# Mutating an antibody against a Variovorax response regulator

A binder at this site had to accommodate exposed hydrophobic side chains bordered by both acidic and basic residues. Covering the nonpolar surface can be favorable, but covering a charge without supplying a partner is costly. The target was a response regulator of citrate/malate metabolism from an unclassified Variovorax, possibly one domain of it. All structures and outcomes here were computed, and none was measured.

Target sequence: MPLITFVAEDSEIVLDALIQALERLVQARVIGTATTAADSIAWLVANAEEWDLAVIDLYLNQGTGLEILTAVAERLPWQRVAILAIDPADPVRETCLSLGANAVFDKSTQLESFIEFCGRAGKSASTL

Starting antibody Fv: VH: QVQLVESGGGLIQPGGSLRLSCAASGFTFSKYLMSWVRQAPGKGLEWVSVITNKDITRYADSVKGRFTISRDNSKNTLYLQMNSLRAEDTAVYYCARVMSPSGYFDYWGQGTLVTVSS VL: QSALTQPPSASGSPGQSVTISCTGTSSDFGDDEYVSWYQQHPGKAPKLMIYEDSKRPSGVPDRFSGSKSGNTASLTVSGLQAEDEADYYCSSASFRLRAYVFGGGTKLTVL

Co-folded model of the target and the binder:
């Protein structure tokens, strides 16, 4: 069963790379994308019964991933939210987690950990 | 102080129906996920159903199609409609508050007994 | 059989430590699949003892501790007291099953 996935990312190049990684390595199905916090919230709330995973860039064209986190804080526990950021400092990481993110990953250095998180196959992460 | 009080349990024949209620107080009920968890006599805990604050529901496979969870936020009350009852549904039914997103049960009621027997 | 495996019983003498295990399948207990632990005395409702693998709610003594490594979670009760005699259940929200799951329970006896 594919992991029904939403991605919030304002860079077309990064978005294409994320979709390829998710669909090839995790067997995810990306069914929605947005470039702003407002559009992300609208999509995630409208599709609250459908998505399994939200992959959210912390900094977007308009708004932040913190706004998105707040809007989806009260969800089923198997609805996972991952925050991606470049070089997330500890205060930023702790804020994201306190607002309900399941995990925070550095976009440039933690791709393998991100894929393991998405796949729930932690013992197979060595094969990526 | 958080309180959860279940009611509506009793003796019923197989194929019968019961509706359980859970009266909540001491917190803003409409902001929390709520769950039913049951325990057959002498057995372990079994999750039954969960409802979000936006009425999204999920059920254990053993009760799908027979049980319906619902809530009335204006009355601070959680419900479980149980239809087509079977002997294996005999249990103490607990109402529990669910903390999101990690998913744990931080407050529990004392339970109400449902006995399904001829 | 429950999705989480616990030993059916454990025992210790007053003042000692006991560790109760909770084992999932090889695909369980990823970093985001938190484990919680519940204590239940006979005839009583369960009480939350540990959440998010290792955190204690207010009012739970620090002699209760939790940990998780790989697909195994552990509850350790140190400085055992007679009142610790109860059933203990682990629980997780399973992403694979899209369900909450409980272990089968462990009866802790204080000798």
């Amino acid at each position: 069963m594919p992991l029904i996935t939403f991605v919030a990312e304002d860079s077309e190049i990064v978005l294409d790379a994320l979709i390829q990684a998710l669909e090839r390595l995790v067997q995810a199905r990306v069914i929605g994308t947005a470039t702003t916090a407002a559009d992300s919230i609208a999509w995630l709330v409208a599709n609250a019964e459908e998505w399994d995973l939200a992959v959210i860039d912390l900094y977007l064209n308009q708004g932040t991933g913190l706004e998105i986190l707040t809007a989806v804080a009260e969800r089923l526990p198997w609805q996972r939210v991952a925050i991606l950021a470049i070089d997330p400092a500890d205060p930023v990481r702790e804020t994201c987690l306190s607002l309900g993110a399941n995990a925070v990953f550095d976009k440039s250095t933690q791709l393998e950990s991100f894929i393991e998180f998405c796949g729930r196959a932690g013992k197979s992460a060595s094969t990526l | 102080q958080v309180q959860l009080v279940e009611s509506g349990g009793g003796l019923i024949q197989p194929g019968g129906s019961l509706r359980l209620s859970c009266a909540a107080s001491g917190f803003t009920f409409s902001k929390y996920l709520m769950s039913w968890v049951r325990q057959a006599p002498g057995k372990g805990l079994e999750w039954v159903s969960v409802i979000t604050n936006k009425d999204i529901t999920r059920y254990a496979d053993s009760v799908k199609g027979r049980f319906t969870i619902s809530r009335d936020n204006s009355k601070n009350t959680l419900y479980l409609q149980m239809n087509s009852l079977r002997a294996e549904d005999t249990a103490v039914y607990y109402c529990a508050r669910v903390m999101s997103p990690s998913g744990y049960f931080d407050y529990w009621g004392q339970g109400t007994l449902v006995t399904v027997s001829s | 059989q429950s999705a989480l495996t616990q030993p059916p019983s454990a025992s210790g003498s007053p003042g000692q430590s006991v560790t109760i295990s909770c084992t999932g399948t090889s695909s369980d207990f990823g970093d985001d699949e938190y484990v919680s632990w519940y204590q239940q005395h006979p005839g009583k409702a369960p009480k939350l003892m540990i959440y998010e693998d290792s955190k204690r709610p207010s009012g739970v003594p620090d002699r209760f501790s939790g940990s998780k490594s790989g697909n195994t979670a552990s509850l350790t009760v140190s400085g055992l007291q007679a009142e610790d005699e109860a059933d203990y259940y682990c629980s997780s929200a399973s992403f694979r099953l899209r369900a909450y799951v409980f272990g089968g329970g462990t009866k802790l006896t204080v000798l």

HC and LC denote the binder's heavy and light chains, each numbered sequentially. A script chose the mutations, and each step was compared with the parent sequence, the best design up to that point.

## Step 1: LC p.Ser27Trp and p.Arg98Ile

This pair underperformed badly in silico. LC Ser27 had only grazed target Arg120, whereas LC Arg98, in CDR-L3, had formed a salt bridge with target Asp52 and rested against target Trp78. Isoleucine cannot pair with an acid, which may have mattered, but the variant had no reliable pose to examine.

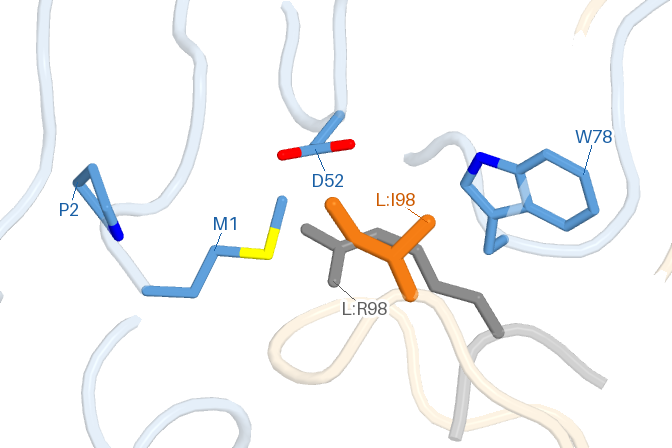
LC p.Arg98Ile near target Asp52 and Trp78, with the old side chain gray, the new one orange and target residues blue. Dashes in these pictures mark polar contacts in a single prediction; the description keeps to bonds found in a majority of the models.

## Step 2: HC p.Thr52Glu and p.Arg58Trp, LC p.Asp32Asn

The result was a much poorer predicted binder. In CDR-H2, Thr52 had touched target Leu76, and Arg58 both Leu76 and Trp78. LC Asp32, in CDR-L1, had paired with target Arg80 and Arg120. No dependable pose emerged, so a new charge beside leucine, added bulk and a neutralized aspartate all remained possible causes.

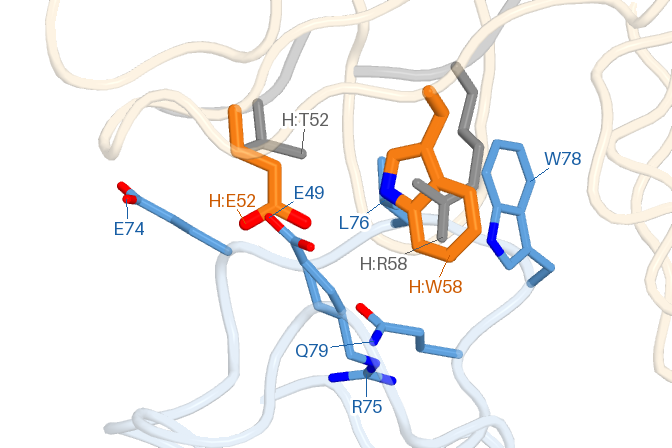
HC p.Arg58Trp and p.Thr52Glu near target Glu49, Leu76 and Trp78.

## Step 3: HC p.Ile56Met, LC p.Ser27Trp and p.Ala99Phe

These mutations underperformed in silico. HC Ile56 had lain against target Ala48 and Glu49, while LC Ser27 and Ala99 had brushed target Arg120 and Trp78, respectively. Aromatic rings may have crowded those margins, although the uncertain pose left this unresolved.

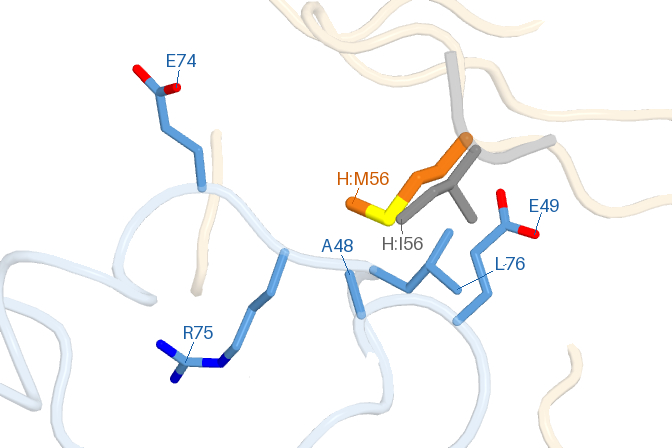
HC p.Ile56Met near target Ala48, Glu49 and Leu76.

## Step 4: HC p.Pro101Ser

Predicted binding was essentially unchanged. The CDR-H3 proline had contacted target Arg75 and Gly100, whereas serine found no steady partner. Other contacts shifted, including a new hydrogen bond from the HC Thr57 backbone to target Glu49, which perhaps compensated. Proline was kept.

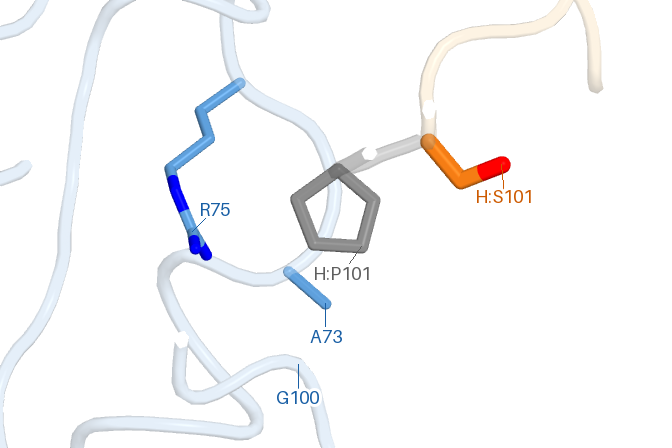
HC p.Pro101Ser near target Ala73, Arg75 and Gly100.

## Step 5: LC p.Arg96Ser

Serine gave a better predicted binder and entered the parent sequence. The CDR-L3 arginine had made no lasting target contact, but serine settled against target Ser124, and neighboring LC Phe95 reached target Pro77. A small, neutral residue plausibly fitted more easily beside this helix, which carries positive charges of its own.

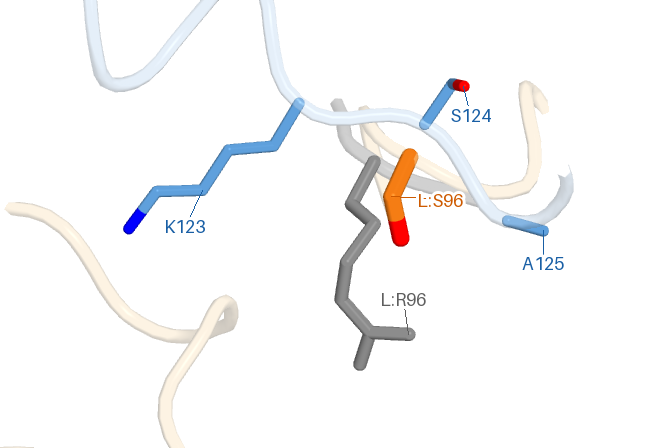
LC p.Arg96Ser near target Lys123, Ser124 and Ala125.

## Step 6: LC p.Ala93Val

The variant matched the parent sequence in silico and was not adopted. Valine extended alanine's contact with target Pro77 to Trp78. However, LC Phe95 left Pro77, and HC Lys54 lost its hydrogen bond to the target Ala71 backbone, so gains and losses may have cancelled.

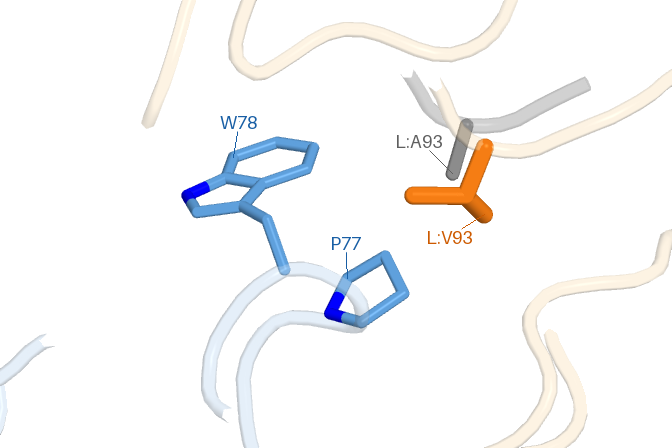
LC p.Ala93Val beside target Pro77 and Trp78.

## Step 7: HC p.Ile56Leu and p.Gly103Lys, LC p.Leu97Glu

Together these gave a far poorer predicted binder. HC Ile56 had covered target Ala48 and Glu49, HC Gly103 had just reached target Pro77, and LC Leu97 had lacked a consistent partner. Lysine might not fit in the space occupied by glycine, but without a trustworthy pose no mutation could be singled out.

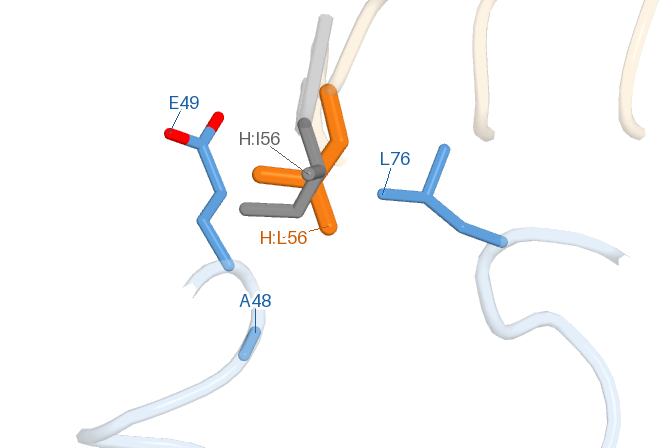
HC p.Ile56Leu near target Ala48, Glu49 and Leu76.

## Step 8: HC p.Lys54Arg, p.Ile56Val and p.Arg58Ser

This CDR-H2 trio outperformed the parent sequence in silico and was carried forward. HC Arg54 lay against target Val45, whereas lysine had bonded to the target Ala71 backbone. HC Val56 kept target Ala48 and Glu49 and added Leu76. HC Ser58 retained target Trp78, giving up arginine's contacts with Leu76 and the Glu49 backbone.

Framework HC Trp47 also reached target Trp78. Shorter side chains may have let the surfaces close together, though the credit belonged to the trio as a whole.

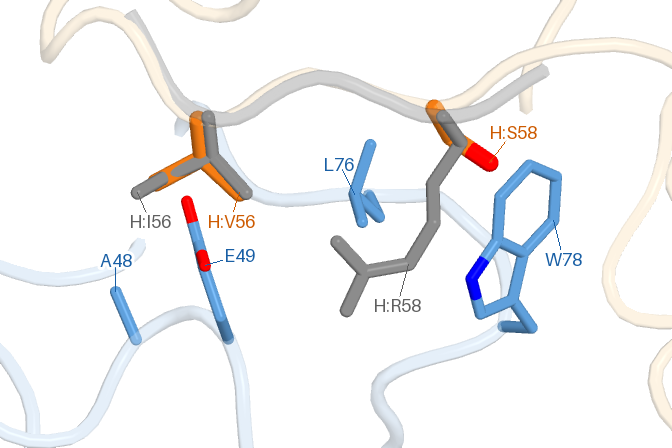
HC p.Ile56Val and p.Arg58Ser near target Ala48, Glu49, Leu76 and Trp78.

## Step 9: HC p.Val56His

Histidine underperformed in silico. It still touched target Ala48 and Glu49 but lost Leu76. Despite new contacts elsewhere, HC Arg54 left target Val45 and CDR-H3 loosened its hold on target Arg75. The flat, polar ring probably suited this spot less well than compact, nonpolar valine.

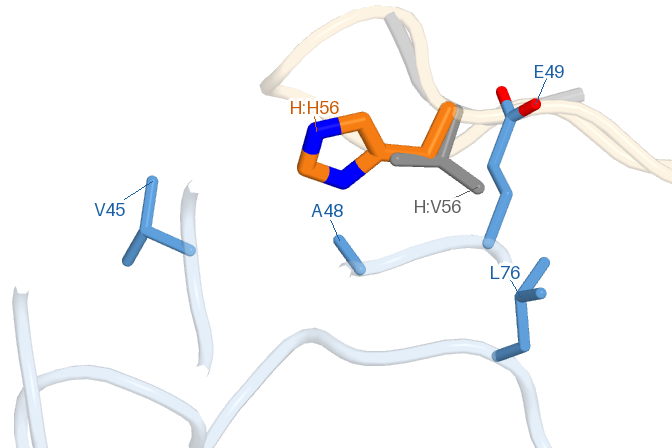
HC p.Val56His near target Val45, Ala48, Glu49 and Leu76.

## Step 10: LC p.Ser94Gln, p.Arg98Tyr and p.Ala99Met

A far poorer predicted binder resulted. LC Ser94 and Ala99 had skimmed target Trp78, and LC Arg98 had engaged both that ring and target Asp52. Crowding or loss of the charge pair could have been responsible, but no convincing pose was obtained.

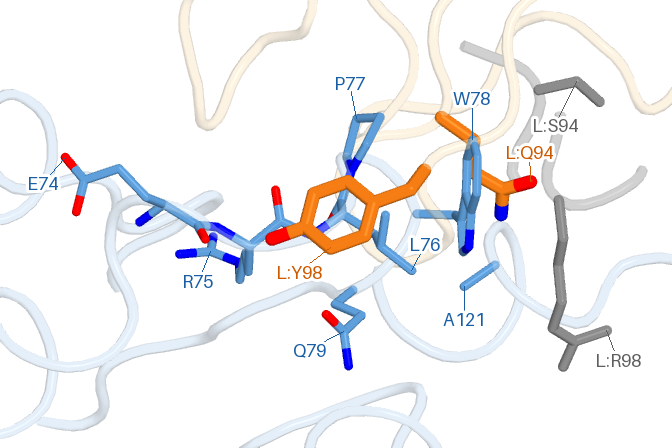
LC p.Arg98Tyr and p.Ser94Gln laid onto the parent sequence's pose, near target Leu76, Pro77 and Trp78.

## Step 11: HC p.Asn53Arg

Arginine made a poorer predicted binder. It preserved asparagine's contact with target Glu74 and added a salt bridge to it. Meanwhile, HC Arg54, HC Pro101 and LC Asp32 lost their packing against target Val45, Arg75 and Phe117, respectively. One charge pair apparently did not repay the disturbance elsewhere.

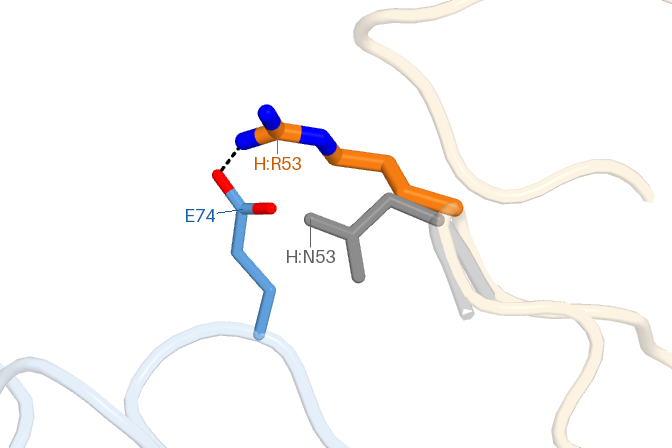
HC p.Asn53Arg beside target Glu74.

## Step 12: HC p.Leu33Gly, LC p.Asp32Lys and p.Arg98Ile

This combination underperformed heavily in silico. HC Leu33, in CDR-H1, had rested on target Glu74, while LC Asp32 and Arg98 had paired with target Arg80 and Asp52. The mutations removed all three side chains and put a positive charge near target arginines. Each change could have hurt, and the pose was too uncertain to distinguish them.

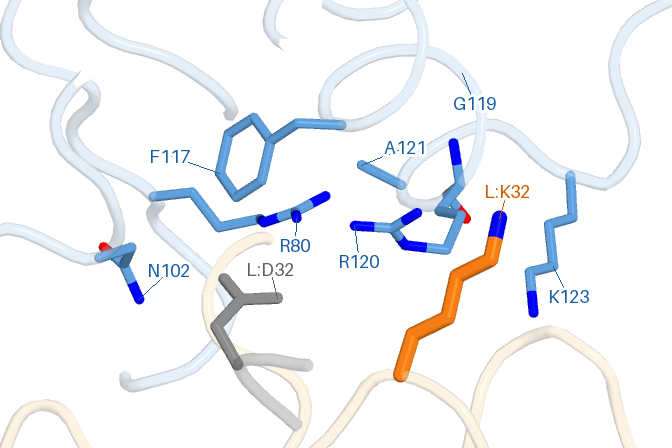
LC p.Asp32Lys laid onto the parent sequence's pose, near target Arg80, Asn102, Phe117 and Arg120.

## Step 13: LC p.Phe95Tyr and p.Tyr100Phe

The pair strongly outperformed the parent sequence in silico and replaced it. In CDR-L3, Tyr95 kept target Trp78 and Arg80 but no longer touched Pro77, while Phe100 covered target Pro77 and Trp78 as tyrosine had. LC Asp32 lost its salt bridge to target Arg80.

These contacts did not explain the gain. Removing a hydroxyl at LC position 100 may have made nonpolar burial cheaper, but neither mutation was tested alone.

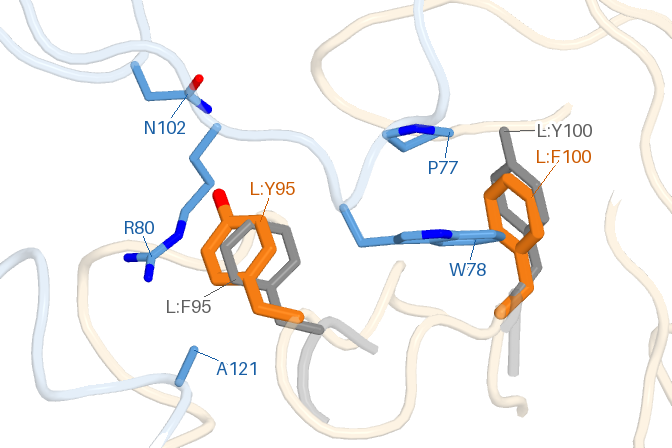
LC p.Phe95Tyr and p.Tyr100Phe near target Pro77, Trp78 and Arg80.

## Step 14: HC p.Val56Leu, LC p.Tyr95Phe

The variant was a poorer predicted binder. HC Leu56 still met target Ala48, Glu49 and Leu76, and LC Phe95 still met target Trp78 and Arg80. LC Asp32 even regained its salt bridge to Arg80, so the contacts offered no clear explanation.

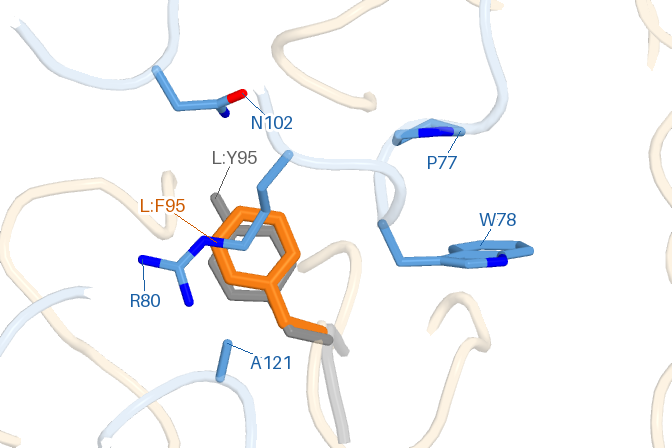
LC p.Tyr95Phe near target Pro77, Trp78 and Arg80.

## Step 15: LC p.Asp31Glu and p.Tyr95Phe

These performed on a par with the parent sequence in silico and were not kept. In CDR-L1, the longer Glu31 formed a salt bridge with target Arg120, whereas aspartate had made no steady contact. LC Phe95 retained target Trp78 and Arg80. Either that bridge offset a cost of losing the hydroxyl, or both changes were nearly neutral, which would implicate HC Leu56 in step 14.

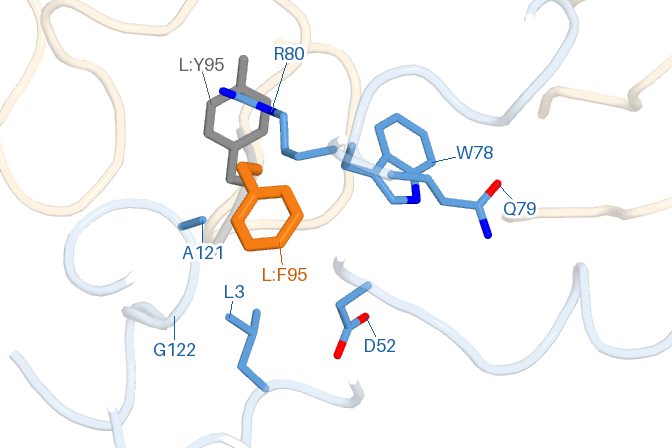
LC p.Tyr95Phe near target Asp52, Trp78 and Arg80.

## The final design

The best design came from step 13 and was a far better predicted binder than the start, with a confidently modelled interface. It carried HC p.Lys54Arg, p.Ile56Val and p.Arg58Ser, plus LC p.Phe95Tyr, p.Arg96Ser and p.Tyr100Phe.

Final sequence: VH: QVQLVESGGGLIQPGGSLRLSCAASGFTFSKYLMSWVRQAPGKGLEWVSVITNRDVTSYADSVKGRFTISRDNSKNTLYLQMNSLRAEDTAVYYCARVMSPSGYFDYWGQGTLVTVSS VL: QSALTQPPSASGSPGQSVTISCTGTSSDFGDDEYVSWYQQHPGKAPKLMIYEDSKRPSGVPDRFSGSKSGNTASLTVSGLQAEDEADYYCSSASYSLRAFVFGGGTKLTVL

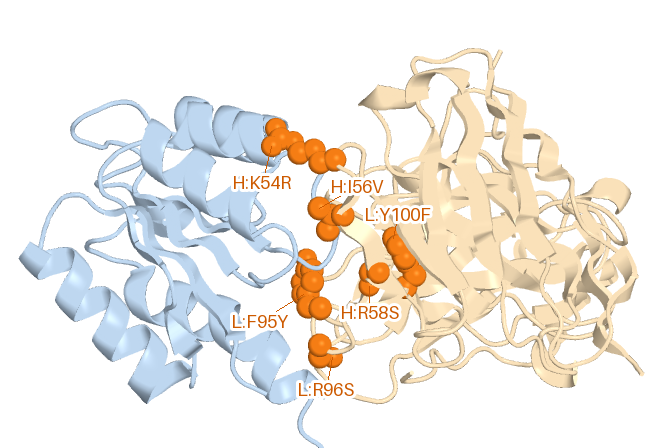
The final complex, with the target pale blue, the binder pale orange and side chains that differ from the start shown as orange spheres.

## What this target wants from a binder

The predictions favored close packing around the target's Leu76–Pro77–Trp78 loop. LC Tyr95 and Phe100 and HC Trp47 supplied aromatic rings, while compact HC Val56 and Ser58 fitted alongside. HC Ser100 hydrogen-bonded to the target backbone at Ala73 and Arg75, and small, neutral LC Ser96 suited the helix at target Ser124.

The modelled interface also favored retaining positive LC Arg98 opposite target Asp52 and negative LC Asp32 near target Arg120. Every variant replacing either fared far worse, though always with other mutations present.

The clearest things to avoid were histidine at HC position 56 and arginine at HC position 53 or LC position 96. Bulky residues at the interface margins were suspect but never tested alone, and an extra salt bridge did not by itself ensure better predicted binding.